The target is the magnesium chelatase subunit ChlI from Bacillaceae.

Target sequence: MSAKVTCIGLKGLDGYRVQVEAEVTEGVESMVVVGLPDASVKESKERVSAAVRNLGFSLVDQKVVNLSPGEQKKNGPLFDPAIALGVLKSGGFLKGEIPENTAYIGAVSLDGSVIPVEGMTAAVLAAGRLGIERLFLPFDPDVPDISVRGLELVYISHI

Starting nanobody, numbered sequentially along the chain: ELQLVESGGGLVQAGGSLTVSCAASGFTVGDYHMGWSRQAPGKERELVAGINLKDRAVYADTVKGRFTISRDNAKNTLYLQMNSLKPEDTAMYYCARFNLDANRLTLQVYWGQGTQVTVSG

Predicted complex (target, then binder):
Amino acid sequence: MSAKVTCIGLKGLDGYRVQVEAEVTEGVESMVVVGLPDASVKESKERVSAAVRNLGFSLVDQKVVNLSPGEQKKNGPLFDPAIALGVLKSGGFLKGEIPENTAYIGAVSLDGSVIPVEGMTAAVLAAGRLGIERLFLPFDPDVPDISVRGLELVYISHI
Amino acid sequence: ELQLVESGGGLVQAGGSLTVSCAASGFTVGDYHMGWSRQAPGKERELVAGINLKDRAVYADTVKGRFTISRDNAKNTLYLQMNSLKPEDTAMYYCARFNLDANRLTLQVYWGQGTQVTVSG
């Protein structure tokens, strides 16, 4: 059964909604990311796989990750925690439901740390504009303290 | 109250077998990703086996083919069957409950007190 997780992509300073759809099925261990990922986004599968293994979760099955809308090219390493959450949910490791009005952004290092990327301010502002109510993101001390009406920021440091 | 109580550890000769058990209370073992970790003196704790919410079992390479994780939901108990034991399997074995949900994005691990397995050669 597939899992859907909301993320935000950036095109320059403009943010757009991305739905990360992950499905884990019985098969040879692998991960494939589709939906026009760039090279950095394709590398998310390596970072996410290593981080999940470091947490002690072994995703031994076939994983397909779709980034929609399919016609939108996805750039930069913003999708890692959403990809991780999706494959963990579909794989049977995540308890509970993933909220629809919640988004997850950041890069994931090999040890599972969630780290900021270029454009965090733009992503936060886009979350507000897109009607997202809760945004999980890494703390970035170089980003000004910003407050967006109707948006709760939840800072994370690891998955 | 949440509890994990391991039992069944002991001294065993190399090549032998042993089953350790983990009795759970305060939650249902079938509702969580559960696992077994081990820690030898002076070493970091390592995960050796896990069983997830869909009953998929996974193993560390060092124990694959020798160890089997299972659970009995009626008894609310997690098991680790250890065969072909080696001296390097000597460790304190801990039962673990893993809890990761989308609202916290923080892995919470609850550990038992452990049961000692000693393999002499």
């Amino acid at each position: 059964m597939s899992a859907k997780v909301t993320c935000i992509g950036l095109k320059g300073l403009d943010g757009y909604r991305v739905q990360v759809e992950a499905e884990v099925t019985e098969g040879v261990e692998s991960m494939v990311v589709v939906g026009l990922p760039d090279a950095s986004v394709k590398e998310s599968k390596e970072r996410v796989s290593a981080a999940v293994r470091n947490l002690g979760f072994s995703l031994v099955d076939q994983k397909v990750v779709n980034l929609s809308p399919g016609e939108q090219k996805k750039n930069g390493p913003l999708f890692d925690p959403a990809i991780a959450l999706g494959v963990l949910k579909s794989g049977g490791f995540l308890k509970g439901e993933i909220p629809e009005n919640t988004a997850y952004i950041g890069a994931v290092s090999l040890d599972g740390s969630v780290i900021p990327v270029e454009g965090m301010t733009a992503a936060v502002l886009a979350a507000g504009r897109l009607g997202i109510e809760r945004l999980f993101l890494p703390f970035d001390p170089d980003v000004p303290d910003i407050s967006v009406r109707g948006l709760e920021l939840v800072y994370i440091s690891h998955i | 109250e949440l509890q994990l109580v391991e039992s069944g550890g002991g001294l065993v000769q190399a090549g032998g077998s042993l089953t350790v058990s983990c009795a759970a209370s305060g939650f249902t073992v079938g509702d969580y990703h559960m696992g077994w970790s081990r820690q030898a003196p002076g070493k970091e704790r390592e995960l050796v086996a896990g069983i997830n919410l869909k009953d998929r079992a996974v193993y560390a390479d060092t124990v694959k083919g020798r160890f089997t994780i299972s659970r009995d939901n009626a008894k609310n108990t997690l098991y680790l069957q250890m065969n072909s034991l080696k001296p390097e399997d000597t460790a304190m074995y801990y039962c673990a409950r893993f809890n990761l949900d989308a609202n916290r994005l923080t892995l919470q691990v609850y550990w038992g007190q452990g049961t000692q397995v000693t393999v002499s050669g």

Binding has not been measured, and every structure and outcome described here is a computational prediction.

## Variant 1: V58F

The replacement V58F, in the nanobody's CDR2, is computed to be favorable. Valine touches only target S58, whereas phenylalanine also reaches V60 and F93, probably covering nonpolar surface that the shorter side chain leaves open. This variant becomes the incumbent, the best design so far and the basis for further replacements.

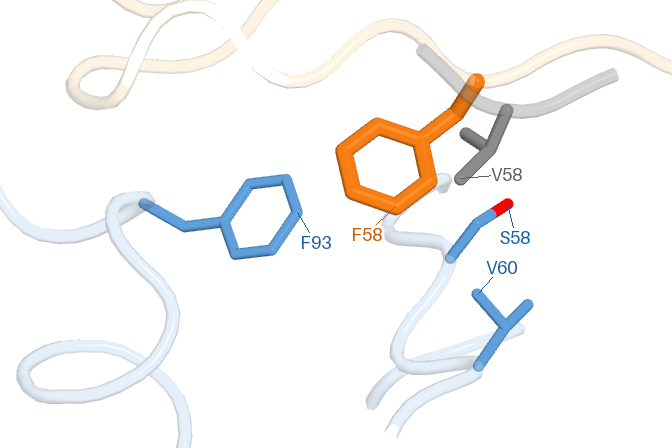
V58F beside target S58, V60 and F93, with the old side chain gray, the new one orange and the target residues blue. Dashes in these pictures mark polar contacts in a single prediction; the text goes by what most predictions agree on, which may be fewer bonds.

## Variant 2: N103P

N103P, in CDR3, leaves predicted binding about the same. Asparagine's hydrogen bond to target R134 gives way to proline contacts with target P99 and F136 and a backbone hydrogen bond to Y104. Gains and losses appear to cancel, and the incumbent keeps asparagine.

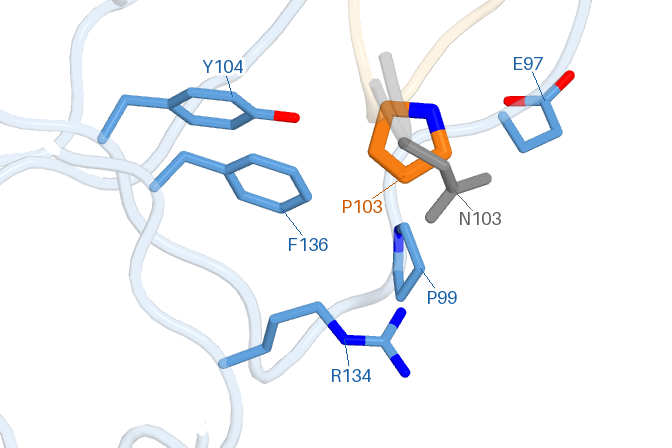
N103P with target P99, Y104, R134 and F136.

## Variant 3: L53N

With L53N in CDR2, the modelled interface deteriorates sharply. Asparagine retains the backbone pairing with target G92 and adds a hydrogen bond there, but loses leucine's contacts with target F93 and L94. The polar bond seems a poor exchange for hydrophobic packing, and leucine stays.

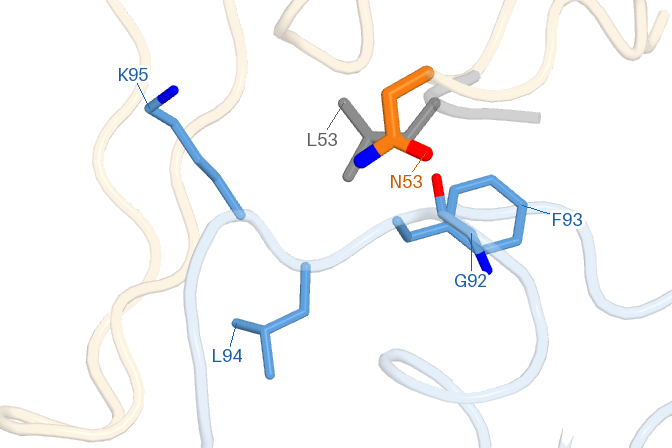
L53N along target G92, F93, L94 and K95.

## Variant 4: T106P

T106P, in CDR3, gives a much better predicted binder and is carried forward. Threonine has no steady partner, while proline rests against target H158. Elsewhere, binder F98 gains contact with target G56 and F57, and binder N103 with target P99. Proline restricts the backbone and may favor a loop shape that fits this surface.

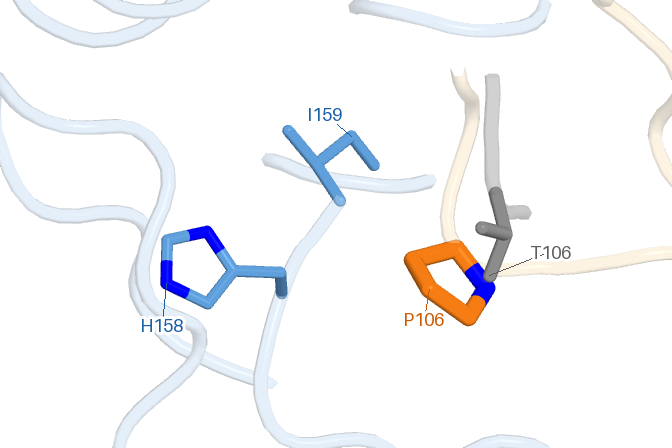
T106P near target H158 and I159.

## Variant 5: P106V

At the same position, P106V is expected to hurt greatly. The contact with target H158 disappears, along with those just gained by binder F98 and N103. Valine is β-branched like threonine and may share its backbone preferences. Proline is retained.

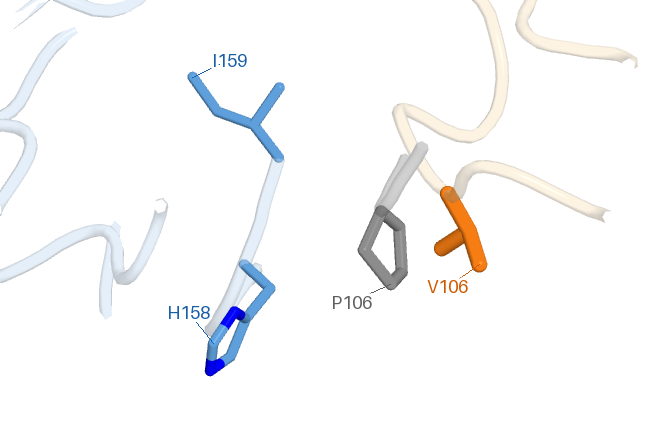
P106V near target H158 and I159.

## Variant 6: F98L

The CDR3 replacement F98L makes the nanobody far less likely to bind, by the model. Leucine still meets target F57 but no longer G56, and binder L107 loses target L55. Hydrophobicity alone appears insufficient where the broad aromatic ring fits, and phenylalanine stays.

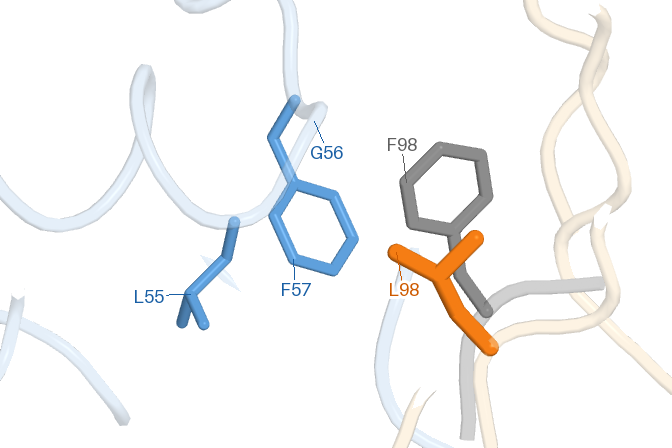
F98L facing target L55, G56 and F57.

## Variant 7: F98G and V109I

Together, F98G and V109I in CDR3 are computed to be strongly unfavorable. Glycine gives up the ring's contacts with target G56 and F57, while isoleucine, like valine, only grazes target L55. The missing ring is the likelier cause, given F98L, although this pair does not isolate it. Neither is adopted.

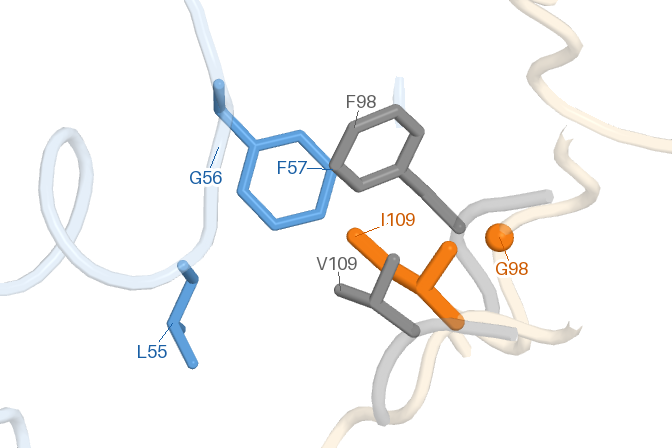
F98G and V109I with target L55, G56 and F57.

## Variant 8: P106L

P106L yields a much poorer predicted binder and is set aside. Leucine fails to hold target H158, and backbone hydrogen bonds are lost between binder L100 and target K95 and between binder L107 and target I159. These wider changes suggest that loop geometry matters more here than nonpolar bulk.

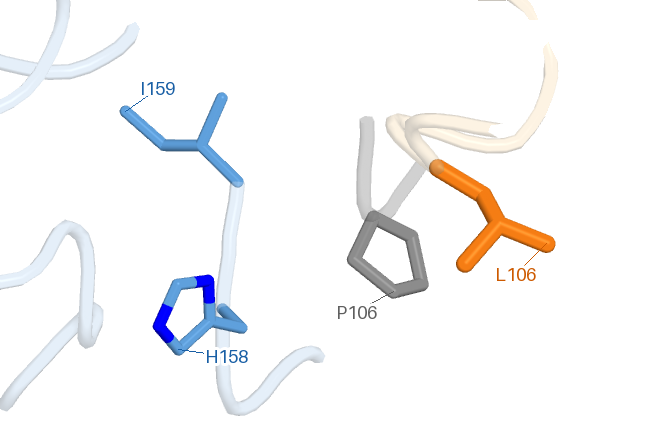
P106L beside target H158 and I159.

## Variant 9: K54L and P106G

Combining K54L in CDR2 with P106G in CDR3 is computed to be roughly neutral. Leucine touches target G92 as lysine does. Glycine trades the contact with target H158 for a backbone hydrogen bond to I159. It may permit a conformation that threonine, valine and leucine disfavor, though compensation by K54L cannot be excluded. The incumbent stands.

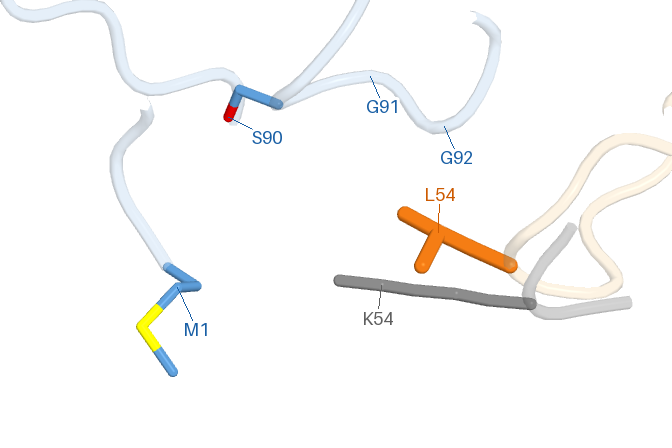
K54L with target M1, S90, G91 and G92.

## Variant 10: K54R and L107Y

K54R with the CDR3 replacement L107Y is expected neither to help nor to hurt. Arginine adds a hydrogen bond to the backbone of target S90. Tyrosine bonds to the backbone of target L55 and shifts its packing from I159 to F57, preserving the backbone pairing with I159. Binder R56 meanwhile loses its salt bridge to target E26, perhaps offsetting these gains. Neither replacement is kept.

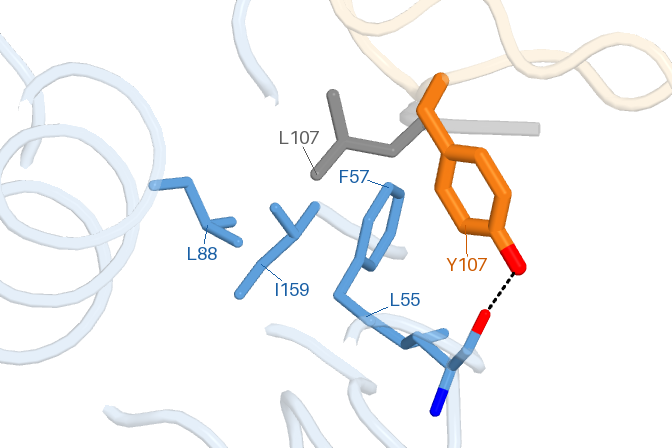
L107Y among target L55, F57, L88 and I159.

## Variant 11: R56D

The modelled interface deteriorates greatly with R56D in CDR2. Arginine forms salt bridges with target E26 and D61, whereas aspartate finds no lasting contact and is probably repelled by those carboxylates. Other contacts are unchanged, pointing to a local charge effect. The incumbent keeps arginine.

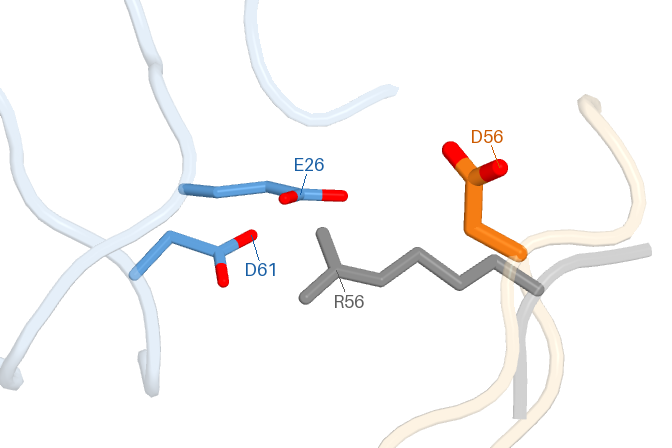
R56D opposite target E26 and D61.

## Variant 12: H33M

H33M, in CDR1, gives a comparable predicted binder. Methionine lies against target F57 and F93 just as histidine does, with some reshuffling of nearby contacts. The imidazole ring therefore seems dispensable, but the incumbent is unchanged.

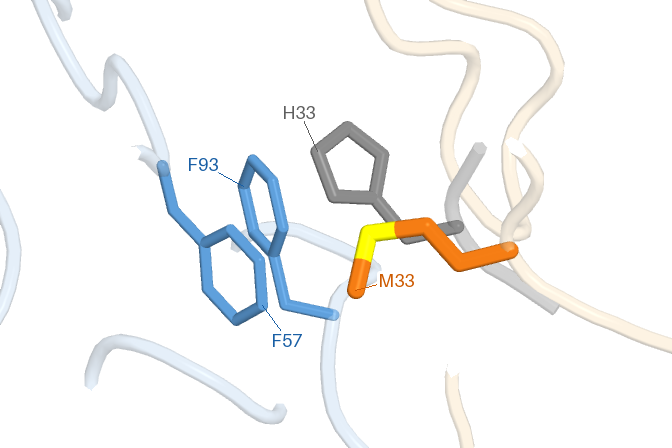
H33M beside target F57 and F93.

## Variant 13: H33D

H33D is computed to be highly unfavorable and is discarded. Aspartate loses target F57 and only brushes G92 and F93, while binder L53 also loses its packing against the latter two. A carboxylate is costly to strip of water and probably suits this aromatic patch poorly.

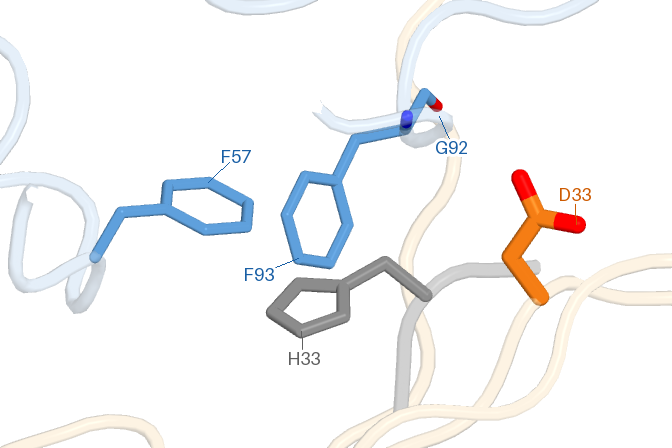
H33D with target F57, G92 and F93.

## Variant 14: N52K and F98M

A variant carrying N52K in CDR2 and F98M in CDR3 is much less likely to bind, by the model. In the incumbent, N52 bonds to the backbone of target G91 and touches G92 and F93, while binder F98 covers target G56 and F57. The variant cannot be placed reliably on the target, so its contacts cannot explain the result or apportion blame. Both replacements are dropped.

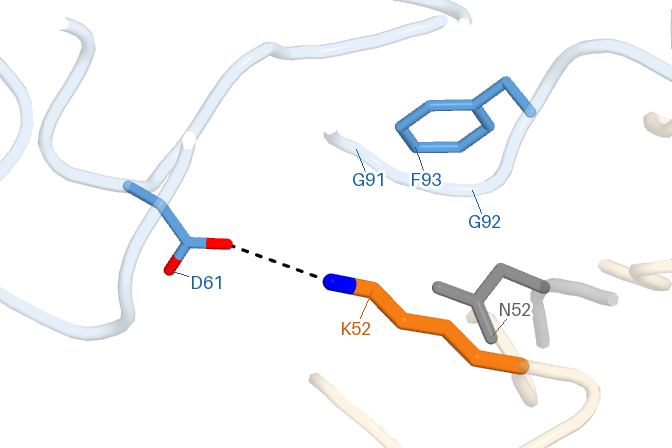
N52K with target D61, G91, G92 and F93.

## Variant 15: H33V and L100F

With H33V in CDR1 and L100F in CDR3, the modelled interface improves. Valine keeps target F93 but relinquishes F57. Phenylalanine preserves leucine's contacts with target F57, F93 and L94 and its backbone bond to K95, and additionally reaches L88. The larger ring may fill this hydrophobic patch better, but neither replacement is tested alone. Both enter the incumbent.

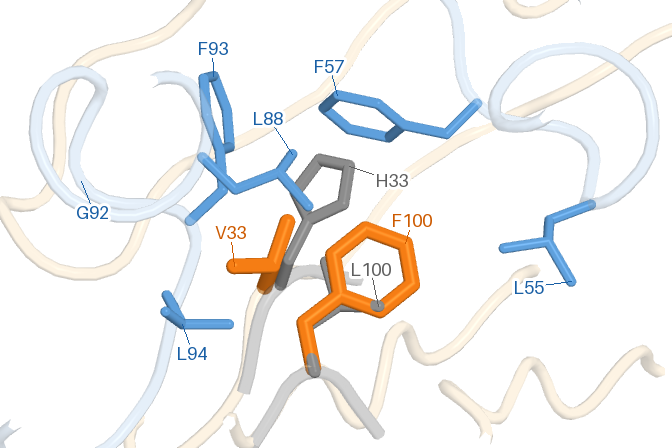
L100F and H33V among target F57, L88, F93 and L94.

## Variant 16: A102G and L105I

The CDR3 pair A102G and L105I is expected to hurt. Glycine keeps the backbone hydrogen bond to target Y104 but loses alanine's contact with L85. Isoleucine gains target L85 and I159 while giving up F136. A looser loop, altered branching or both could be responsible, and the incumbent stands.

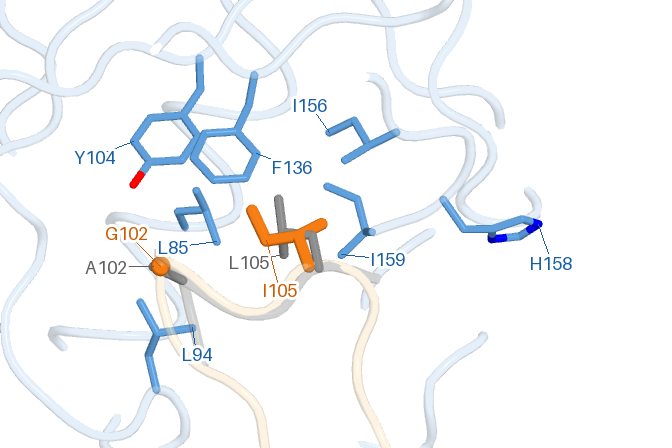
L105I and A102G with target L85, Y104, F136, I156 and I159.

## Variant 17: L53Y and L105T

L53Y and L105T together make a far poorer predicted binder. Tyrosine meets the same target stretch as leucine, G92 through K95. Threonine abandons target Y104, F136 and I156, instead touching I159 and bonding to the backbone of H158. That lost hydrophobic packing is a plausible cause, although tyrosine's bulk may contribute. Both leucines stay.

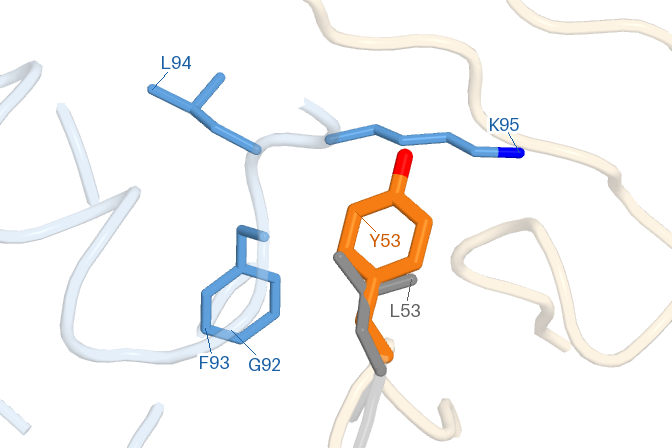
L53Y along target G92, F93, L94 and K95.

## Variant 18: R56G and L105Y

Pairing R56G with L105Y is computed to be strongly unfavorable. Glycine removes the salt bridges to target E26 and D61, and tyrosine exchanges target Y104 for L85 and I159. The result with R56D makes the lost charge pairing a likely contributor, without clearing tyrosine. Neither is carried forward.

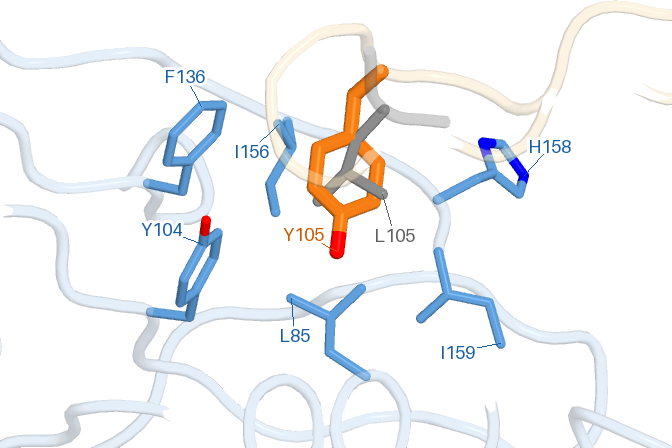
L105Y among target L85, Y104, F136, I156 and I159.

## The resulting design

The best design overall is variant 15, which carries H33V, V58F, L100F and T106P and is a far better predicted binder than the starting nanobody.

Final sequence: ELQLVESGGGLVQAGGSLTVSCAASGFTVGDYVMGWSRQAPGKERELVAGINLKDRAFYADTVKGRFTISRDNAKNTLYLQMNSLKPEDTAMYYCARFNFDANRLPLQVYWGQGTQVTVSG

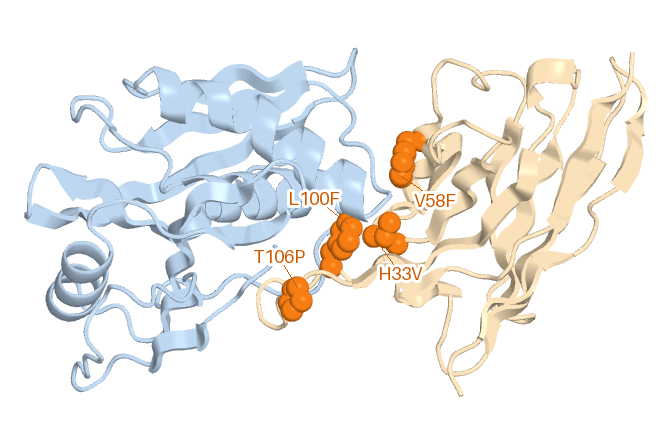
The whole final complex, with the target pale blue, the binder pale orange and the side chains that differ from the start shown as orange spheres.

The predictions favor nonpolar coverage of the target surface around F57 and F93. The binder supplies it with phenylalanines at 58, 98 and 100 and leucine at 53, although F100 is supported only in combination with V33. Binder position 33 tolerates several uncharged side chains. Leucine is the preferred residue among those tried at binder 105, facing target Y104, F136 and I156, with the caveat that every alternative comes paired with another replacement.

Around this core, the model favors arginine at binder 56, opposite target E26 and D61, and proline at binder 106, where glycine may also serve. Hydrogen bonds to the target backbone at G91, G92, K95 and I159 accompany the packing. The binder changes to avoid, by these predictions, are aspartate at 33 or 56, asparagine at 53, loss of the aromatic ring at 98, and threonine, valine or leucine at 106.